# Mutations of a nanobody at its interface with a Bacillota carbohydrate-binding protein

A tryptophan sits among the hydrophobic residues of this site, near a strand bearing glutamate, arginine and lysine. The target was a carbohydrate-binding protein from a Bacillota bacterium, possibly a single domain of it, and the binder was a 124-residue nanobody. All structures and binding outcomes were in silico predictions, not measurements.

Target sequence: MPITAGETVRVKYKGRLANQAGKVYLHMGFGRGNWHSVQDIPMRKTRDGAWNTNVEVIDAESALNFCFRSESNVWDNNNGMNWILEVHNG

Starting nanobody: QVQLVESGGGLVQAGGSLRLSCAASERIDDDDLMGWFRQAPGKEREFVAAIEWGGGFTDYADSVKGRFTISRDNNKNTISLQMNSLKPEDTAVYYCAARNIIVDPYGRLSYSHWGQGTQVTVSS

In silico complex, binder last:
């Protein structure tokens, strides 16, 4: 089920950087191919060892793309594929 | 996986009120984001309201601000939507949903659990 333009979603990261990094950033952007509105969002570590942040879903031109990085620029990009979610415009 | 069941829908006259409830089959984590969506006949599904279970965040679509209130009850593991000053334009199937996007330790993506929906009909 796609995500909806205008909503906020919670990104929860429990991947391979979660226990290795001192800080995890959500690297995200919109588009299919070239990303636009690119952001690096610092995530907050939870007591159970996950990393969380809220993301506002901006206008639905195509898709939300994302991956993660550490403070030391070690990336978890889903083996080069990233993560992609379709955005539904209302 | 969390199962969500909506209730409280029905027929109401314009200007009236309804309270929808959404029961979750499993404990909702404090950092989970839950929401209400609706879909009217012939229209695409739209966002209505969201709440962070542990508190600190709520959000509403402009079309319902001031009339609808989302809330939670930790003891009953439920999310509610109080709908006041209802209009015929509020007629829709209302869905409860979990709005968490989760990347697990294996890199698998999971997100979005939806209820079956409850019908709200506002007559003039």
């Amino acid at each position: 089920m796609p995500i909806t333009a205008g909503e906020t979603v919670r990104v929860k990261y429990k991947g391979r950087l979660a226990n290795q990094a001192g800080k995890v950033y959500l690297h995200m952007g919109f588009g299919r191919g070239n990303w636009h509105s690119v952001q690096d969002i610092p995530m907050r570590k939870t007591r159970d060892g996950a990393w969380n942040t809220n993301v506002e879903v901006i206008d639905a031109e195509s898709a939300l793309n994302f991956c993660f990085r550490s403070e030391s620029n070690v990336w978890d990009n889903n083996n080069g594929m990233n993560w992609i979610l379709e955005v539904h415009n209302g | 996986q969390v199962q969500l069941v909506e209730s409280g829908g029905g027929l109401v006259q314009a200007g009236g009120s309804l309270r929808l409830s959404c029961a979750a089959s499993e404990r909702i984590d404090d950092d989970d984001l839950m929401g209400w969506f609706r879909q009217a006949p012939g229209k695409e599904r739209e966002f209505v309201a969201a709440i962070e279970w542990g508190g600190g965040f709520t959000d509403y679509a402009d079309s319902v601000k001031g009339r609808f209130t989302i809330s939670r009850d930790n003891n009953k593991n439920t999310i509610s939507l109080q709908m006041n000053s209802l209009k015929p334009e509020d007629t829709a199937v209302y869905y409860c949903a979990a709005r968490n996007i989760i990347v697990d330790p294996y890199g698998r993506l999971s997100y979005s659990h939806w209820g079956q929906g409850t019908q709200v009909t506002v007559s003039s």

Numbering runs sequentially along each chain and follows no antibody scheme. Each variant was made from, and compared with, the working design, meaning the best nanobody up to that point.

## G107D and L109I

Under G107D and L109I, the predicted interface became far weaker. In CDR3, G107 had hydrogen-bonded through its backbone to target W83, while L109 lay against W83 and L85. The variant could not be docked reliably. An added charge or a branch near the backbone may have disturbed this part of the loop.

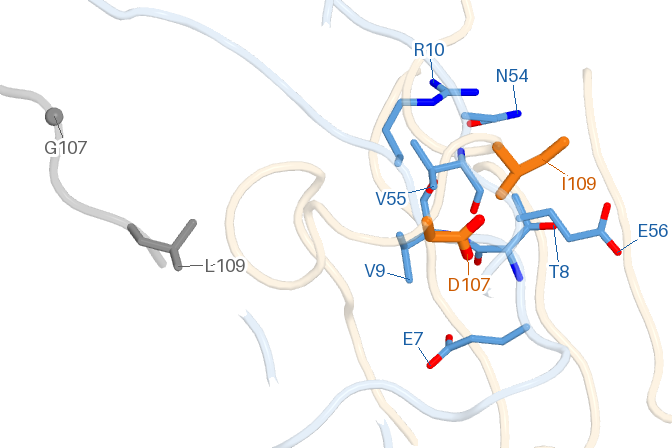
G107D and L109I overlaid on the earlier pose with target E7, T8, V9 and R10, showing old side chains in gray, new ones in orange and target residues in blue. Throughout, dashed lines are the polar contacts of just the one model drawn; the text counts only contacts that most of the models share.

## L33V, I102L and L109Q

Incorporating L33V, I102L and L109Q sharply reduced predicted affinity. CDR1 residue L33 had spanned target T8, V9 and R10, whereas the shorter valine reached only R10. In CDR3, L102 still touched target K12 and K14, and Q109 still touched W83 and L85, although an amide probably suited that hydrophobic surface less well. Binder F57 gained contact with target N54.

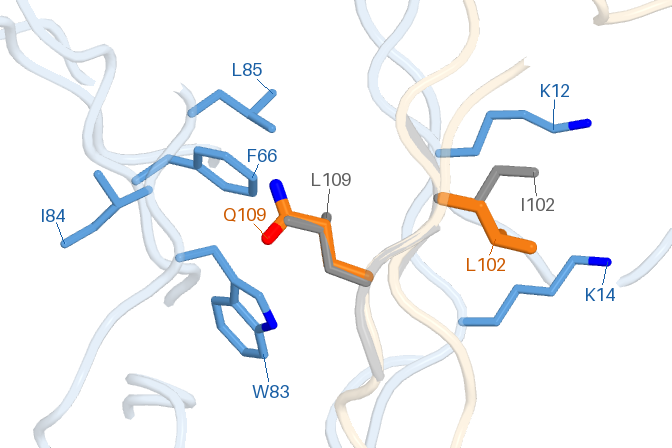
L109Q and I102L with target K12, K14, W83 and L85.

## D31N, R99Y and N100H

Benchmarked against the working design, the D31N, R99Y and N100H variant ranked far lower for predicted binding. Binder D31 had formed a salt bridge with target K12, R99 had formed one with target E7, and N100 had rested on K12. No dependable pose emerged, plausibly because neither replacement at 31 or 99 supplied the complementary charge.

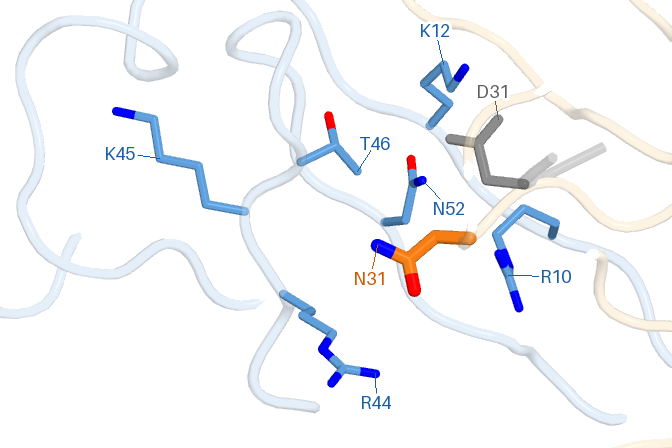
D31N with target R10, K12 and N52.

## D29T and G107P

The model suggested that D29T and G107P left affinity much lower than before. Threonine removed the CDR1 charge that had paired with target K12. Proline, which restricts the backbone and lacks an amide hydrogen, may have been incompatible with the hydrogen bond from G107 to target W83. The binding mode was uncertain.

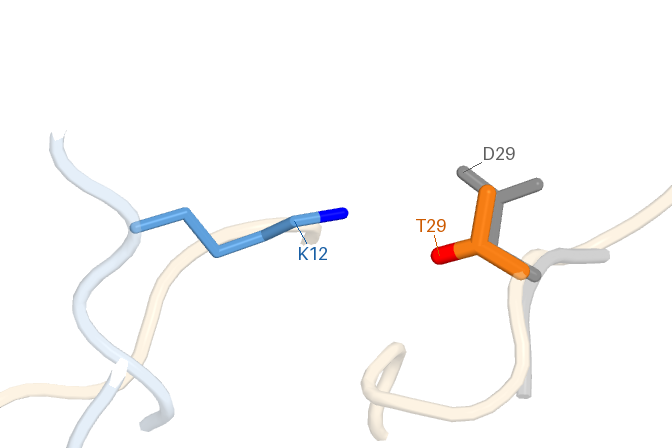
D29T overlaid on the earlier pose beside target K12.

## I102E, D104V and L109S

For I102E, D104V and L109S, the calculation gave much weaker binding. Binder I102 had lain against target K12 and K14, and D104 had grazed K14 and G15. Glutamate might have complemented those lysines, but no credible complex showed it doing so. Serine at 109 probably offered too little nonpolar surface for target W83 and L85.

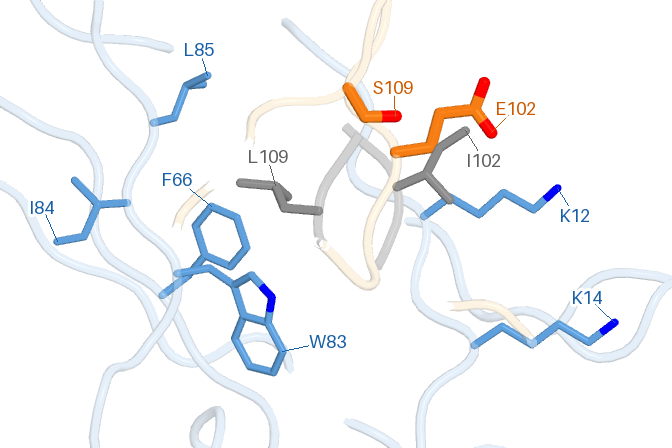
I102E and L109S with target K12, K14, W83 and L85.

## I102V and D104F

With I102V and D104F, the modelled interface weakened greatly, and the nanobody's placement became unreliable. Valine shortened the side chain that had touched target K12 and K14, while phenylalanine replaced an acid at the interface margin. Those modest earlier contacts did not explain so large a loss.

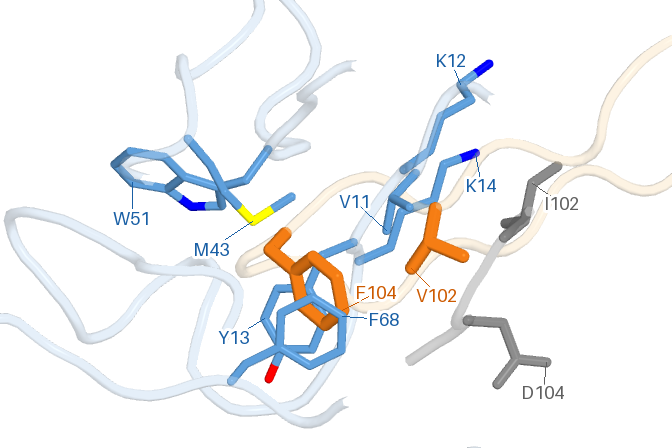
D104F and I102V overlaid on the earlier pose with target K12, Y13 and K14.

## R99Y, G107S and L109T

Introducing R99Y, G107S and L109T cut predicted affinity severely and left the pose unresolved. Tyrosine could not reproduce the salt bridge from R99 to target E7. Beside target W83 and L85, serine reduced backbone freedom and threonine provided less hydrophobic surface, so any of the mutations could have contributed.

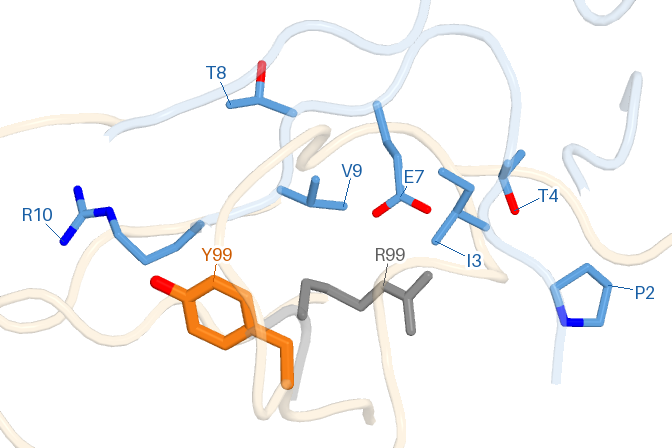
R99Y overlaid on the earlier pose with target E7, V9 and R10.

## D31Q, V103I and L109N

The D31Q, V103I and L109N variant placed far below the working design in predicted binding, with no trustworthy pose. Binder V103 had paired its backbone with target K12 and K14 and fitted against Y13, F68 and W83, where isoleucine may have been too large. Glutamine also removed the charge facing target K12, and asparagine put a polar group where leucine had met W83 and L85.

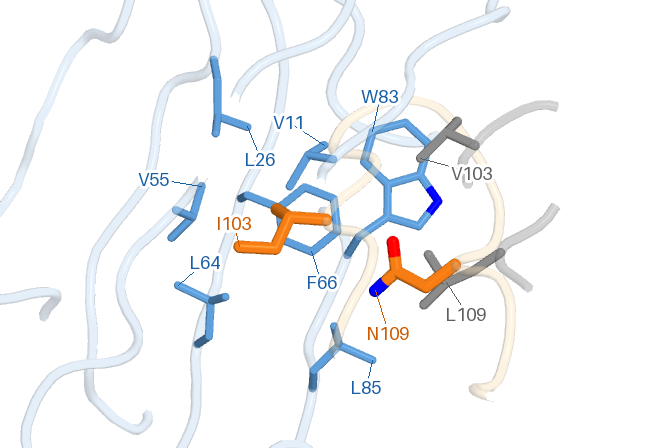
V103I and L109N overlaid on the earlier pose with target V11, F66, W83 and L85.

## E52F and I101G

According to the model, E52F and I101G left affinity far lower. CDR2 residue E52 had formed a salt bridge with target R10. Binder I101 had covered target V9, V11 and L85 while its backbone paired with R10 and K12. The complex was poorly defined, as might follow from losing both a charge pair and a hydrophobic anchor.

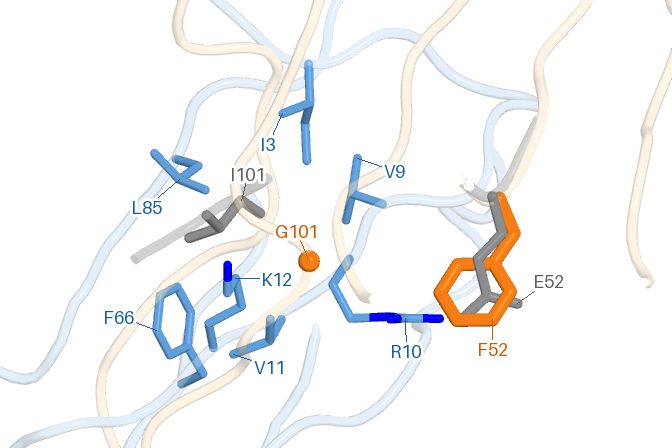
I101G and E52F overlaid on the earlier pose with target V9, R10, V11 and L85.

## I101D and D104Y

Computed binding for I101D and D104Y was much weaker, and no reliable arrangement was found. Aspartate at 101 would have faced target V9, V11 and L85, which offered nothing to compensate a buried charge. The part played by tyrosine at 104, formerly only brushing target K14 and G15, was unclear.

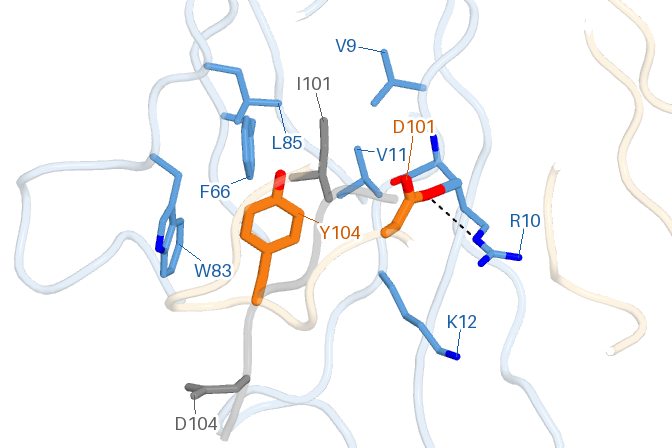
I101D and D104Y with target V9, V11, K12 and L85.

## I101E and V103H

Under I101E and V103H, the predicted interface became far weaker. Both original side chains had pointed from the paired CDR3 backbone into hydrophobic target surface, I101 toward V11 and V103 toward Y13. A carboxylate and a bulkier, polar ring probably fitted poorly there, although docking was too uncertain to show how.

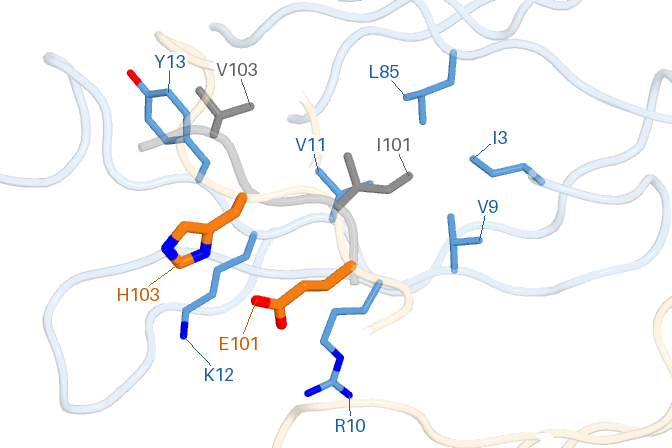
I101E and V103H with target V9, V11, Y13 and L85.

## I102Y, V103Q and L109F

Incorporating I102Y, V103Q and L109F greatly reduced predicted affinity and yielded no convincing pose. Glutamine was longer and more polar than the valine that had met target Y13, F68 and W83. The new rings at 102, beside target K12 and K14, and at 109, beside W83 and L85, may also have crowded the interface.

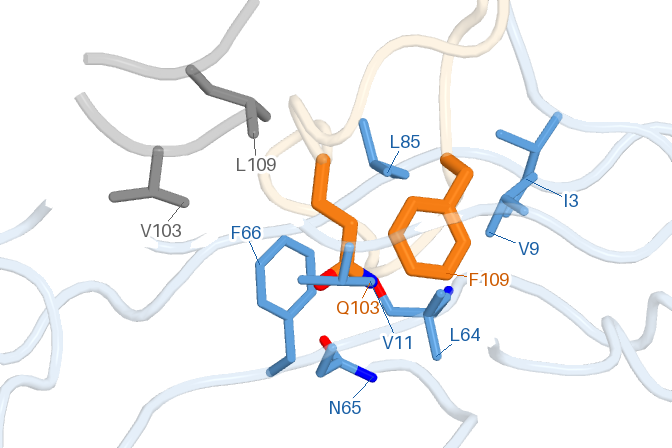
V103Q and L109F overlaid on the earlier pose with target V11, F66 and L85.

## S110T and S112G

Benchmarked against the working design, the S110T and S112G variant ranked higher for predicted binding. In CDR3, position 110 had no persistent target contact before or after, and position 112 only grazed target M1 in both cases. Contacts therefore did not explain the gain, which may have reflected loop conformation. Both mutations were carried forward.

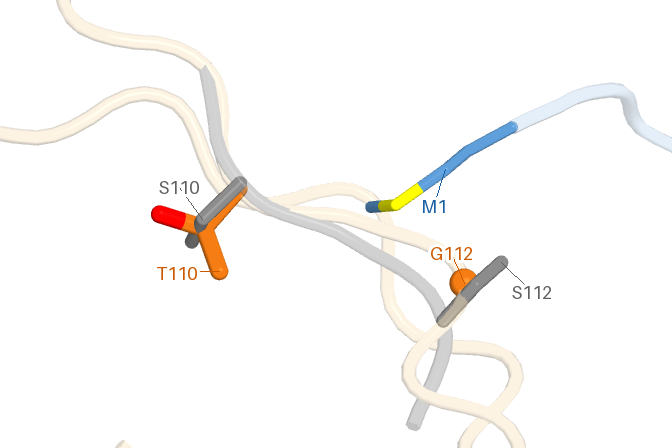
S112G and S110T with target M1.

## D30F, D32E and Y111F

The model suggested that D30F, D32E and Y111F left affinity higher than before. Binder Y111 had touched target M1 and L85 and hydrogen-bonded to the M1 backbone. Lacking the hydroxyl, F111 instead lay against P2, I3, V9 and L85, a nonpolar patch that plausibly suited it better. Binder R99 gained a hydrogen bond to the target P2 backbone.

In CDR1, position 30 still only skimmed target R47, and E32 lost the salt bridge to K12. Binder D31 gained packing against K12, while N100 and I102 lost theirs, and I102 also left K14. No mutation could be credited alone, and all three entered the working design.

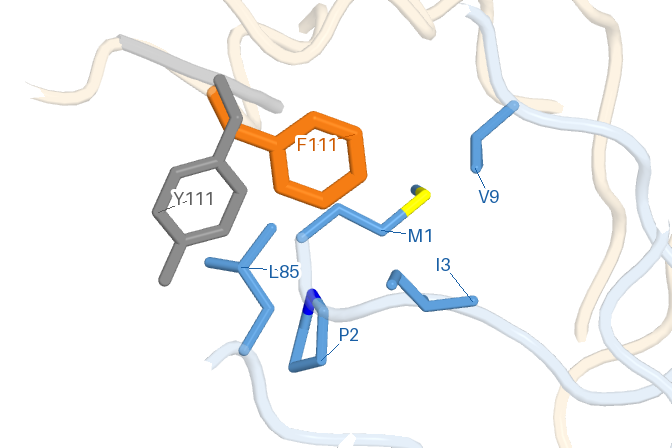
Y111F with target M1, P2, I3, V9 and L85.

## G107Y and F111Y

For G107Y and F111Y, the calculation gave much weaker binding. Y107 touched target N78 and lost the backbone hydrogen bond to W83, while Y111 left the nonpolar patch for M1. Binder I102 regained target K14, but R45 lost its hydrogen bond to T4, R99 lost its bond to P2, and I101 left F66. The result was consistent with a preference for F111, though G107Y confounded the comparison.

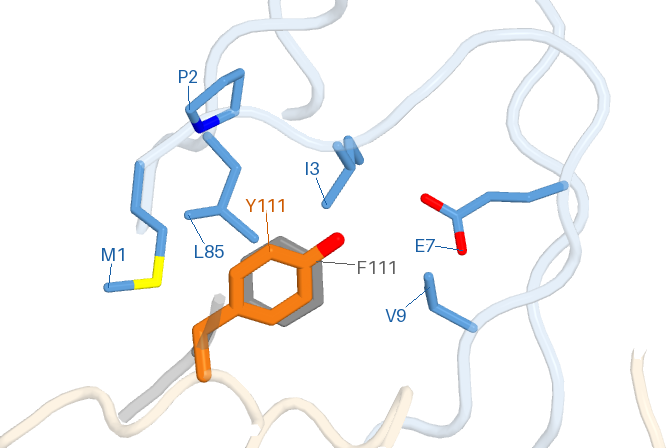
F111Y with target M1, P2, I3, V9 and L85.

## R99S, V103T and P105A

With R99S, V103T and P105A, the modelled interface weakened greatly and no pose was well supported. Serine lacked the charge and reach that R99 had used at target E7, P2 and V9. Threonine kept valine's shape but brought a hydroxyl toward target Y13, F68 and W83. Alanine removed the proline ring that had rested on target K14 and probably stiffened CDR3.

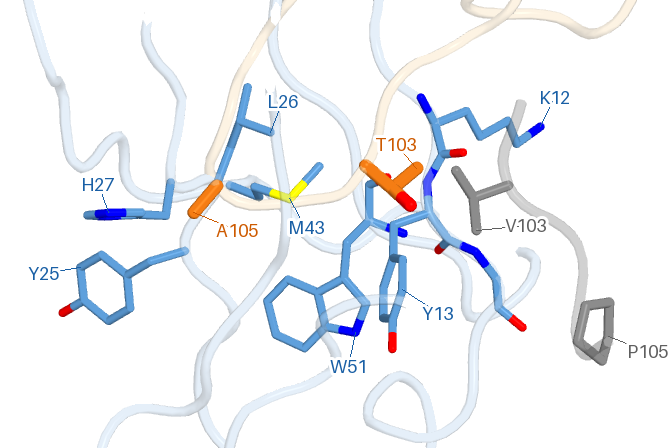
V103T and P105A overlaid on the earlier pose with target K12, Y13 and K14.

## D31W, R99Q and G112F

Introducing D31W, R99Q and G112F lowered predicted affinity steeply, leaving the binding mode in doubt. The first two removed the charges paired with target K12 and E7. In the working design, G112 formed a backbone hydrogen bond with target M1, a close approach that phenylalanine may have obstructed.

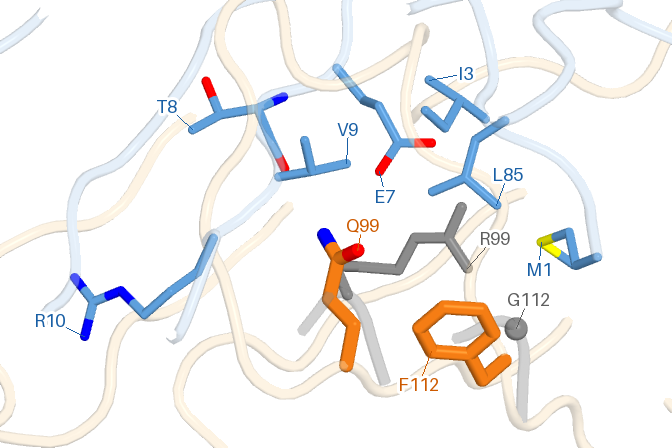
R99Q and G112F overlaid on the earlier pose with target M1, E7, V9 and R10.

## E52W and G107V

The E52W and G107V variant ranked far below the working design for predicted binding and could not be placed with confidence. Tryptophan could in principle stack on target R10 but could not replace the salt bridge. Valine, like the other replacements for G107, may have disfavored the backbone geometry used to reach target W83.

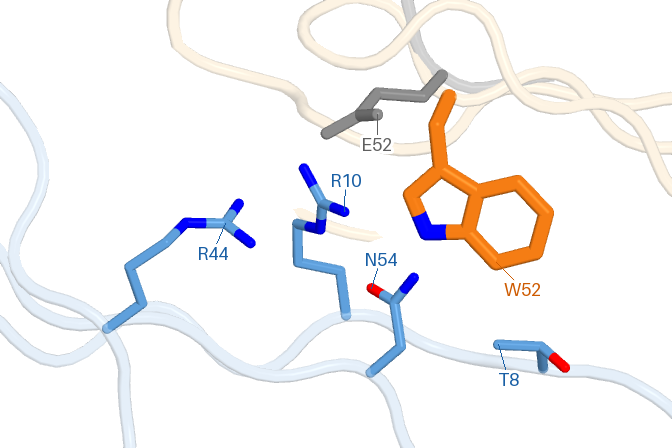
E52W overlaid on the earlier pose with target T8, R10 and N54.

## L33D, P105V and F111I

The model indicated that L33D, P105V and F111I left affinity much lower. D33 formed a new salt bridge with target R10 but gave up T8 and V9. V105 retained target K14, while I111 touched M1 and L85 and lost P2, I3 and V9. The pose shifted, separating binder D31 from target K12 and F37 from T4. The new charge pair apparently did not offset these losses.

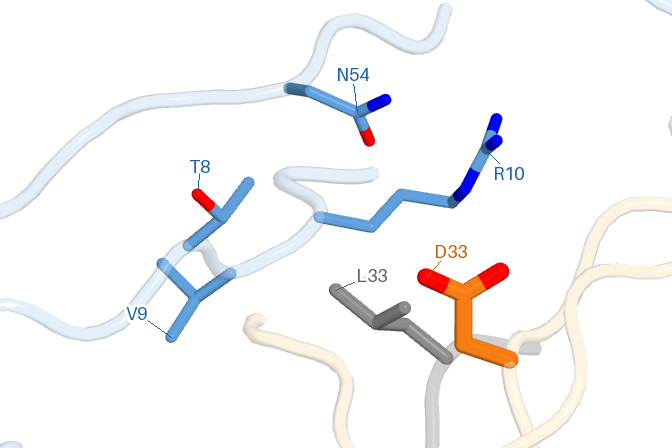
L33D with target T8, V9 and R10.

## The final design and the demands of the site

The best design overall combined D30F, D32E, S110T, Y111F and S112G. Its predicted binding ranked far above that of the starting nanobody, and its interface was modelled with confidence.

Final nanobody: QVQLVESGGGLVQAGGSLRLSCAASERIDFDELMGWFRQAPGKEREFVAAIEWGGGFTDYADSVKGRFTISRDNNKNTISLQMNSLKPEDTAVYYCAARNIIVDPYGRLTFGHWGQGTQVTVSS

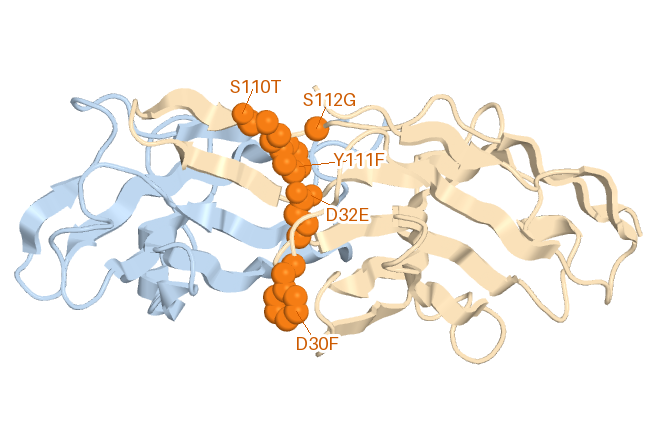
The final complex, with the target in pale blue, the binder in pale orange and side chains that differ from the start as orange spheres.

Because mutations always came in groups, preferences at individual positions remained inferences. The predictions favored a CDR3 that paired its backbone with target R10, K12 and K14 and presented compact aliphatic side chains: I101 toward target V9, V11, F66 and L85, and V103 toward Y13, F68 and W83. They also favored P105 against target K14, G107 and L109 beside W83, F111 on the P2, I3, V9 and L85 patch, and G112 next to M1.

Around this core, the favored design matched binder D31 to target K12, E52 to R10 and R99 to E7, with L33 covering T8 to R10. Its framework added contacts from F37, R45 and W114 to the target's N-terminus, and from E44 and R45 to the C-terminal tail. The predictions argued against neutralizing those three charge pairs, placing polar groups at 101, 103 or 109, shortening L33, or adding any tested side chain at 107.